A tryptophan on a helix of the bacterial twitching motility protein PilT is the most distinctive residue of this site. Around it lies a largely hydrophobic surface, with serines along the same helix and a loop bearing charged residues just beyond its end. The binder is a 63-residue minibinder with two helices. Nothing here is measured in an experiment: both the structures and the effects on binding are computed predictions.

Target sequence: MRLLLDTHVVLWAATDSPRLTPRARALLRSTENTLIVSAATHWEISIKNSLARPDFDVDVEALRSGLQANGYVDLPITAAHAAVLAGLPDLHRDPFDRMLVAQALAEGLTLVTADDRILDYPVSTIKV

Starting binder: MTKDELLEEGAKINFEALKEARKEVKKFQEENKDEEALEELRDKVWDAATKVFEEILRIVAKA

Predicted starting complex, target first:
Amino acid sequence: MRLLLDTHVVLWAATDSPRLTPRARALLRSTENTLIVSAATHWEISIKNSLARPDFDVDVEALRSGLQANGYVDLPITAAHAAVLAGLPDLHRDPFDRMLVAQALAEGLTLVTADDRILDYPVSTIKV
Amino acid sequence: MTKDELLEEGAKINFEALKEARKEVKKFQEENKDEEALEELRDKVWDAATKVFEEILRIVAKA
């Protein structure tokens, strides 16, 4: 499967977090799956860093390099993705999550998410 | 939309709200103020940054 990972899943994978469920770990380990990380996720992380919270300090360049070295595929944002976003129902206020939904629809990806609210969109999802 | 039209639309993006919100957080942290009030200022930075992101996406959708 071609799996688009939401921001939480990306961060949990990168830190080998105990928050990764056995299901999420199995998805990430399977050689049958292509693991995809959106530019929207990297943008969201950069904004979170700028908030200067004491418990959030992610080296974005190291994250990108480490993901690439482990075979994760970067997905840029295209005009086609932005056009799909414009047509989405207003079910979720987080613009980064809405972009992930749009990209999954446009590219035929399955979105791996920890957020129940994303399940309301008409997109292939795996809740982890 | 042509390249020149896309660049013209991009120049209209207003970053001033984001710049001002970030300055407010920095000043508040230097003054060692209430952490709850700091979280409200961080929410302003988040809101301003997400609005810039959305405006960029609207421009990209026209390309």

At the start, binder helix 2 makes nearly all the contacts. Its Phe53 and Ile56 meet that tryptophan, target Trp43, while its Trp46 lies against target Ile47 and Phe96, among others, and its Glu39 and Arg42 reach the loop at target Arg53. Each mutant is made from, and compared with, the best design so far, called the template.

Lys26→Leu, in binder helix 1, raises predicted affinity sharply. The lysine has no lasting contact with the target, whereas the leucine rests against target Ala52, a small nonpolar residue well suited to a hydrocarbon partner. The far end of the helix also engages: binder Lys3 meets target Ala79, binder Asp4 hydrogen-bonds to that alanine's backbone, and binder Leu7 reaches target Ile77. Binder Trp46 loses touch with target Glu44. The leucine may help seat helix 1 as a whole, which would explain so large a gain. This mutant becomes the template.

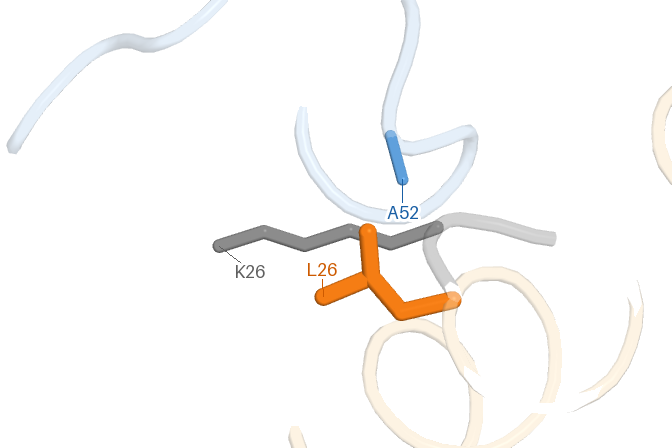
Lys26→Leu beside target Ala52, with the old binder laid onto the new pose, the old side chain in gray, the new in orange and the target residue in blue. Here and below, any dashes link polar atoms that lie close in one sampled model; the description keeps to bonds found in a majority of the models.

With Lys44→Glu, in helix 2, computed binding goes up. Neither side chain keeps a contact with the target, so the contacts do not explain the gain. Reversing the charge might alter the binder's internal or long-range electrostatics. The mutation joins Leu26 in the template.

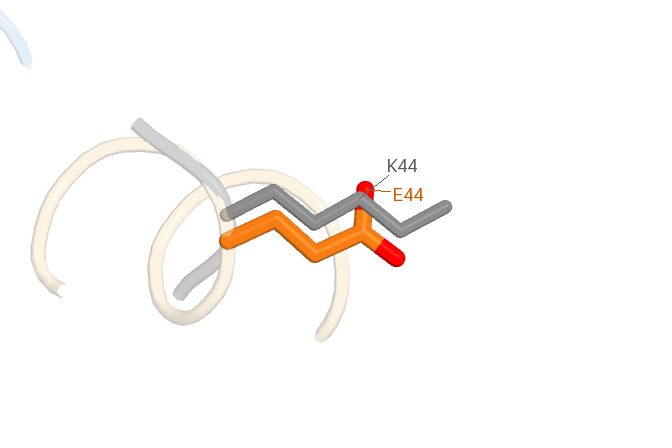
Lys44→Glu, with no target residue near enough to be drawn.

Arg22→Lys, in helix 1, leaves predicted affinity about level. The arginine hydrogen-bonds to the backbone of target Asn49, lies against Ser50 and Ala52, and forms a salt bridge with Asp57. Lysine retains the Ser50 contact and the salt bridge, suggesting that a long, positive side chain is enough here. The template keeps Arg22.

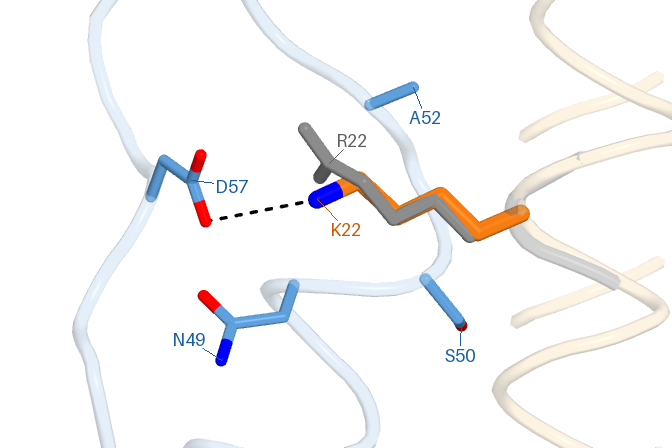
Arg22→Lys with target Asn49, Ser50, Ala52 and Asp57.

Computed binding is essentially unchanged by Phe53→Tyr, in helix 2. Either ring sits among target Trp43, Pro95 and Phe96. This hydrophobic patch apparently has room for the added hydroxyl but gains nothing from it, and Phe53 stays.

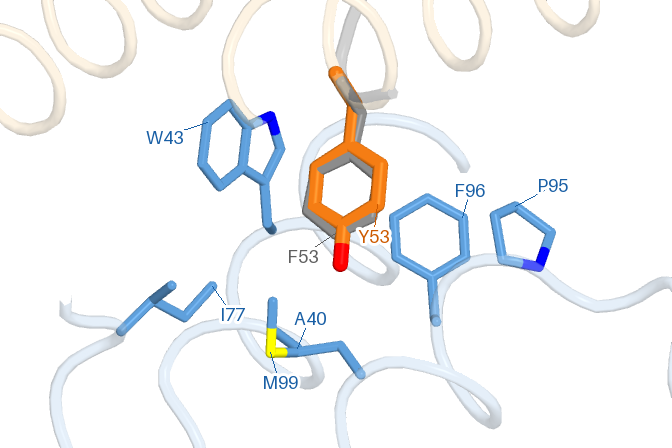
Phe53→Tyr among target residues including Trp43, Pro95 and Phe96.

Leu18→Val, in helix 1, makes predicted affinity fall. Both residues touch target Ser46, Ile47 and Ser50. The mutant even adds hydrogen bonds from binder Asn14 to target Trp43 and Ser46, and a contact from binder Phe53 to target Ile77, so the list of partners does not account for the loss. Valine is shorter and branches next to the backbone, and may fill the space less well or suit the helix less. Leu18 is retained.

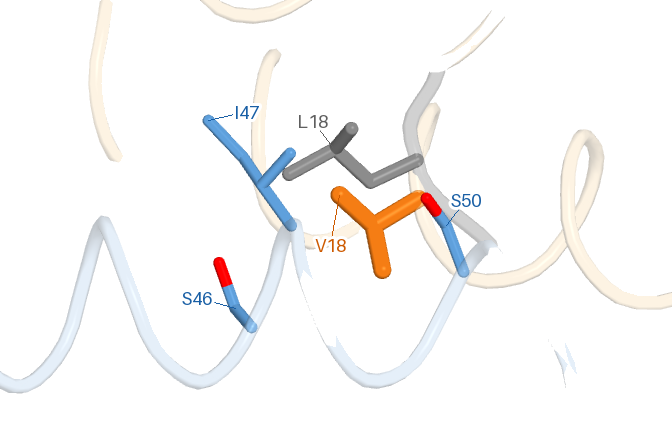
Leu18→Val against target Ser46, Ile47 and Ser50.

For Ala21→Gln, also in helix 1, predicted affinity holds steady. The alanine only grazes target Ser50, while the longer glutamine settles against it. Closer contact with this small polar residue seems to be worth little, perhaps because a flexible side chain must be restrained to make it. The template is unchanged.

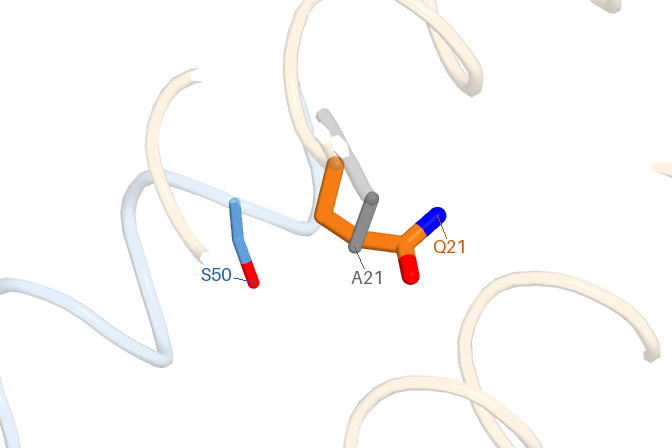
Ala21→Gln next to target Ser50.

Val60→Lys, near the end of helix 2, sends computed binding far down. Valine sits snugly against target Ala79, but lysine merely brushes Ile77, Thr78, Ala79 and Ala82. Elsewhere, binder Phe53 picks up target Ala40 and Ile77, while binder Thr50 loses target Phe96. A long, charged side chain is probably a poor match for this mostly nonpolar surface, and the distant changes hint that the helix shifts. Val60 remains.

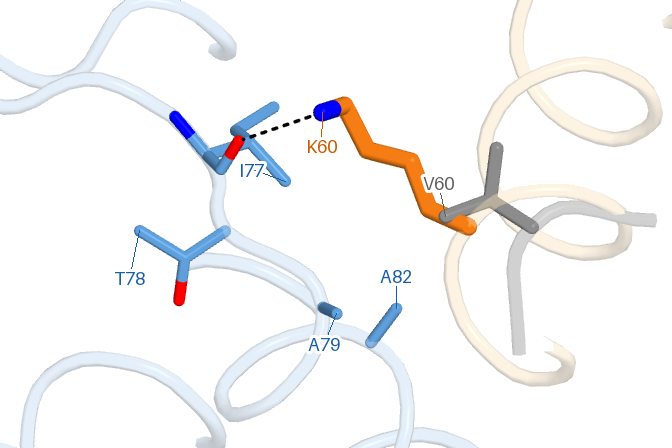
Val60→Lys with target Ile77, Thr78, Ala79 and Ala82.

Predicted affinity falls with Ala11→Trp, in helix 1. The alanine's methyl group lies against target Trp43, and the new indole touches both Trp43 and Ile77. Binder Phe53 also gains target Ile77, but binder Ile56 loses its hold on target Trp43. The bulky ring may crowd the place where the binder's helices close around the target tryptophan. The template keeps Ala11.

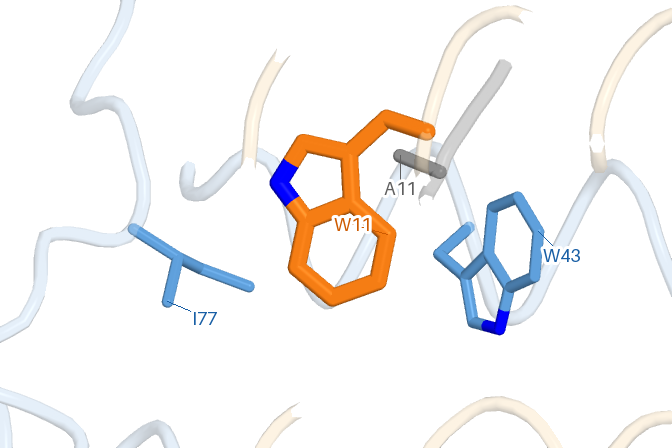
Ala11→Trp beside target Trp43 and Ile77.

Arg42→Trp, in helix 2, brings a steep fall in predicted affinity. The arginine hydrogen-bonds to the backbone of target Leu51 and Ala52 and lies along Leu51 and Arg53, despite sharing the latter's charge. The mutant cannot be placed reliably, so its contacts are unknown. A plausible reading is that arginine caps the carbonyls exposed where the target helix ends, a job for which a rigid indole is poorly shaped. Arg42 stays.

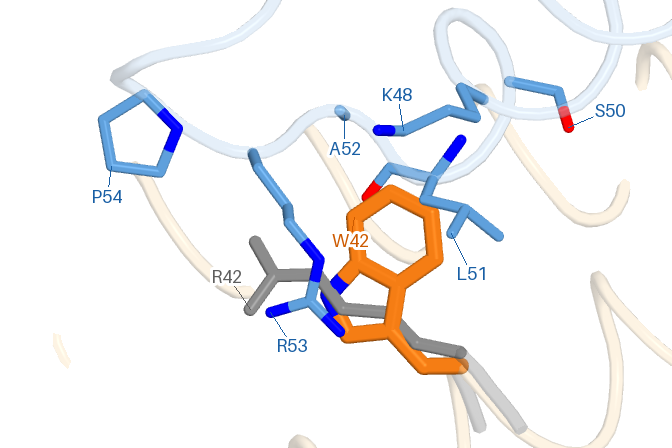
Arg42→Trp, with the mutant laid onto the template's pose near target Leu51, Ala52 and Arg53.

After Glu39→Phe, in helix 2, computed binding is about the same. The glutamate's salt bridge to target Arg53 disappears, and the phenylalanine finds no stable partner. The bridge therefore seems to contribute little, as is common for ion pairs that compete with water. The mutation is not carried forward.

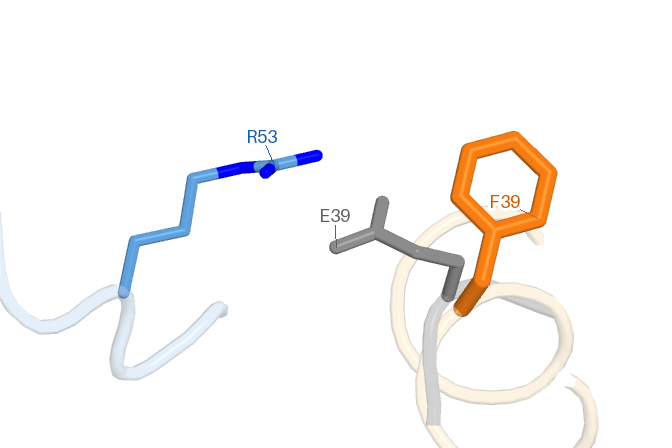
Glu39→Phe near target Arg53.

Leu18→Gln, in helix 1, makes no appreciable difference to predicted affinity. Glutamine keeps the leucine's contacts with target Ser46, Ile47 and Ser50 and adds a hydrogen bond to Ser50. Binder Asn14 gains hydrogen bonds to target Trp43 and Ser46, and binder Asp4 meets target Thr78, while binder Phe15 parts from target Trp43. Taken with the valine mutant, this suggests that reach or helix compatibility matters more here than hydrophobicity. Leu18 remains in the template.

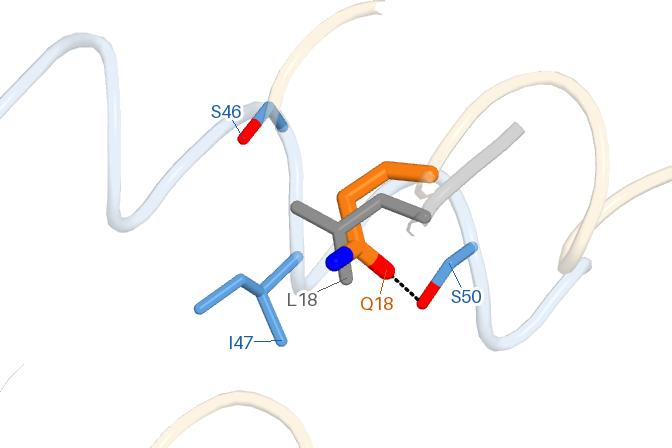
Leu18→Gln against target Ser46, Ile47 and Ser50.

With Asn14→His, in helix 1, predicted affinity rises. In the template, asparagine simply rests on target Trp43. Histidine keeps that contact, hydrogen-bonds to Trp43 and extends to target Ile47. Its flat, polar ring probably helps by combining packing with hydrogen bonding, since a bond to Trp43 also appears in the position 18 mutants without a net gain. His14 enters the template alongside Leu26 and Glu44.

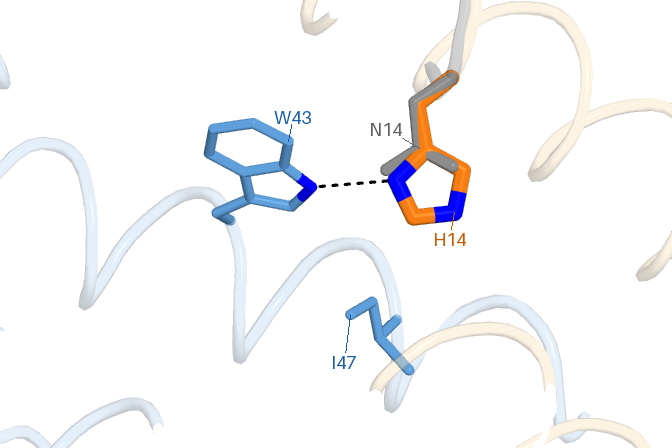
Asn14→His with target Trp43 and Ile47.

Trp46→Tyr, in helix 2, leaves computed binding roughly where it is. Tryptophan spans target Ile47, Lys48, Leu51 and Phe96, whereas tyrosine reaches only Ile47 and Leu51. Binder Thr50 loses target Phe96 as well. An aromatic ring over the target's isoleucine and leucine may supply most of what this position offers. Trp46 is kept.

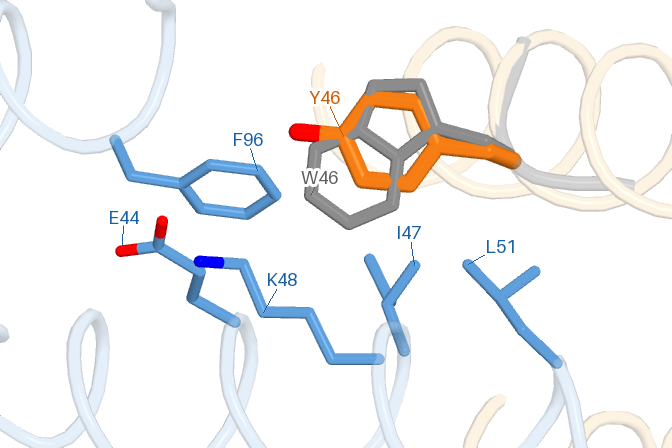
Trp46→Tyr among target Glu44, Ile47, Lys48, Leu51 and Phe96.

Predicted affinity is much the same with Glu39→Trp, in helix 2. The salt bridge to target Arg53 is lost, and the indole makes no persistent contact in its place. Binder Arg42 is also no longer close to the like charge of target Arg53, which could offset the loss. As with phenylalanine, the position looks tolerant, and Glu39 stays.

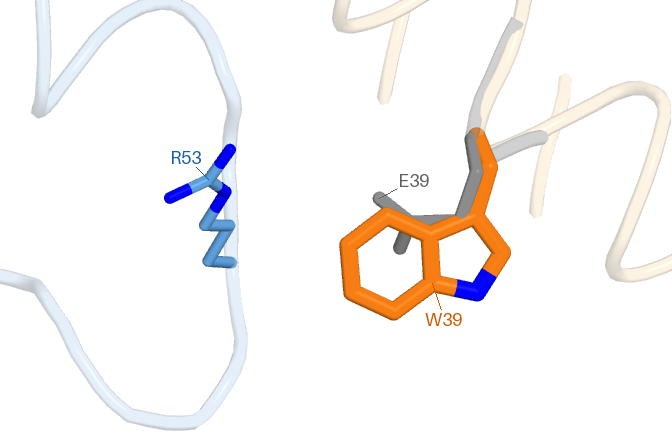
Glu39→Trp near target Arg53.

Leu7→Phe, early in helix 1, takes computed binding down. Leucine lies against the target loop at Ile77 and Thr78. Phenylalanine keeps Ile77 but trades Thr78 for target Trp43. The aliphatic side chain may fit this loop better than a flat ring does, and another contact with the tryptophan does not appear to compensate. The template retains Leu7.

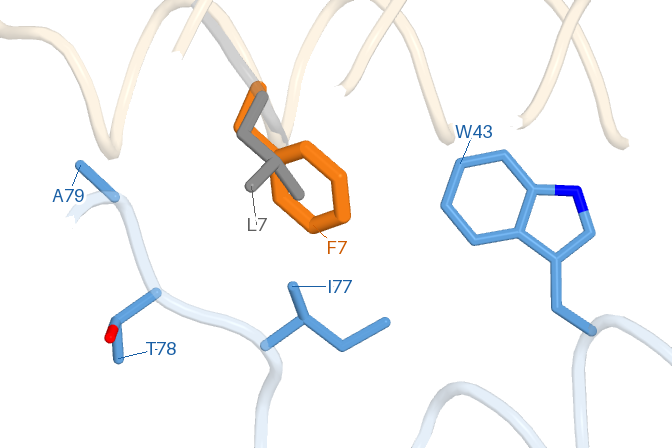
Leu7→Phe with target Trp43, Ile77, Thr78 and Ala79.

With Phe53→Ile, in helix 2, predicted affinity falls a long way. Isoleucine still touches target Trp43 and Phe96, but gives up Pro95 and meets Ile47 instead. Binder His14 loses its own contact with target Ile47, while binder Asp4 gains target Thr78. Since tyrosine is tolerated here, the patch likely needs an aromatic ring that reaches Pro95, and the branched replacement may also disturb the histidine. Phe53 is kept.

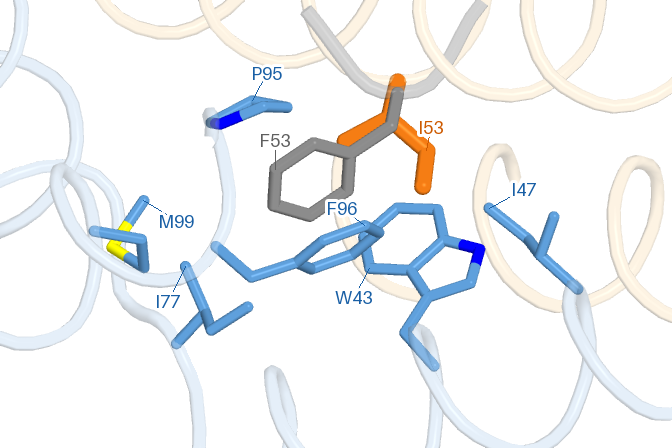
Phe53→Ile among target residues including Trp43, Ile47, Pro95 and Phe96.

The best design overall carries Asn14→His, Lys26→Leu and Lys44→Glu. Its predicted affinity is far above that of the starting binder, and its interface is modelled with confidence.

Final binder: MTKDELLEEGAKIHFEALKEARKEVLKFQEENKDEEALEELRDEVWDAATKVFEEILRIVAKA

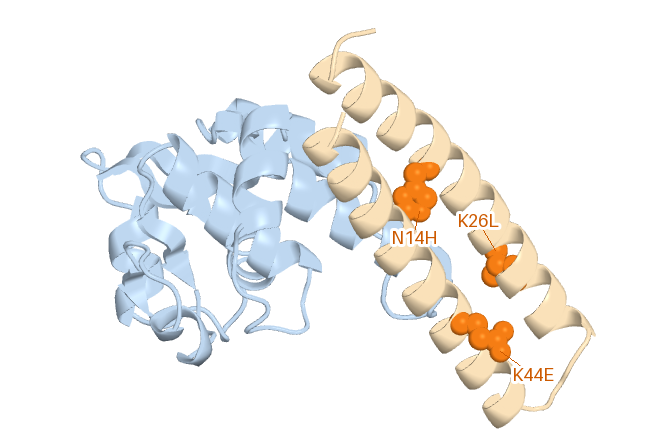
The whole final complex, with the target in pale blue, the binder in pale orange and the side chains that differ from the start as orange spheres.

For this target, the predictions favor a binder that engages with both helices and surrounds target Trp43 with side chains of fitting size: an aromatic ring at binder position 53, a histidine that both packs and hydrogen-bonds at 14, and a small residue at 11. Along the same target helix, they favor leucine or glutamine at binder position 18, and accept tryptophan or tyrosine at 46 and arginine or lysine at 22. Near target Ala52, they favor binder Leu26 for nonpolar contact and binder Arg42 for hydrogen bonds to the backbone. At the other end, around target Ile77 and Ala79, they favor the aliphatic binder residues Leu7 and Val60. Binder Glu44 is preferred to lysine without a contact to explain it, while positions 21 and 39 are indifferent to the changes tried.

The predictions weigh most heavily against tryptophan at binder position 42, isoleucine at 53 and lysine at 60, and also against phenylalanine at 7, tryptophan at 11 and valine at 18. Extra bulk or additional contacts do not by themselves raise computed binding, which seems to depend on how well each side chain matches the shape and polarity of the surface it faces.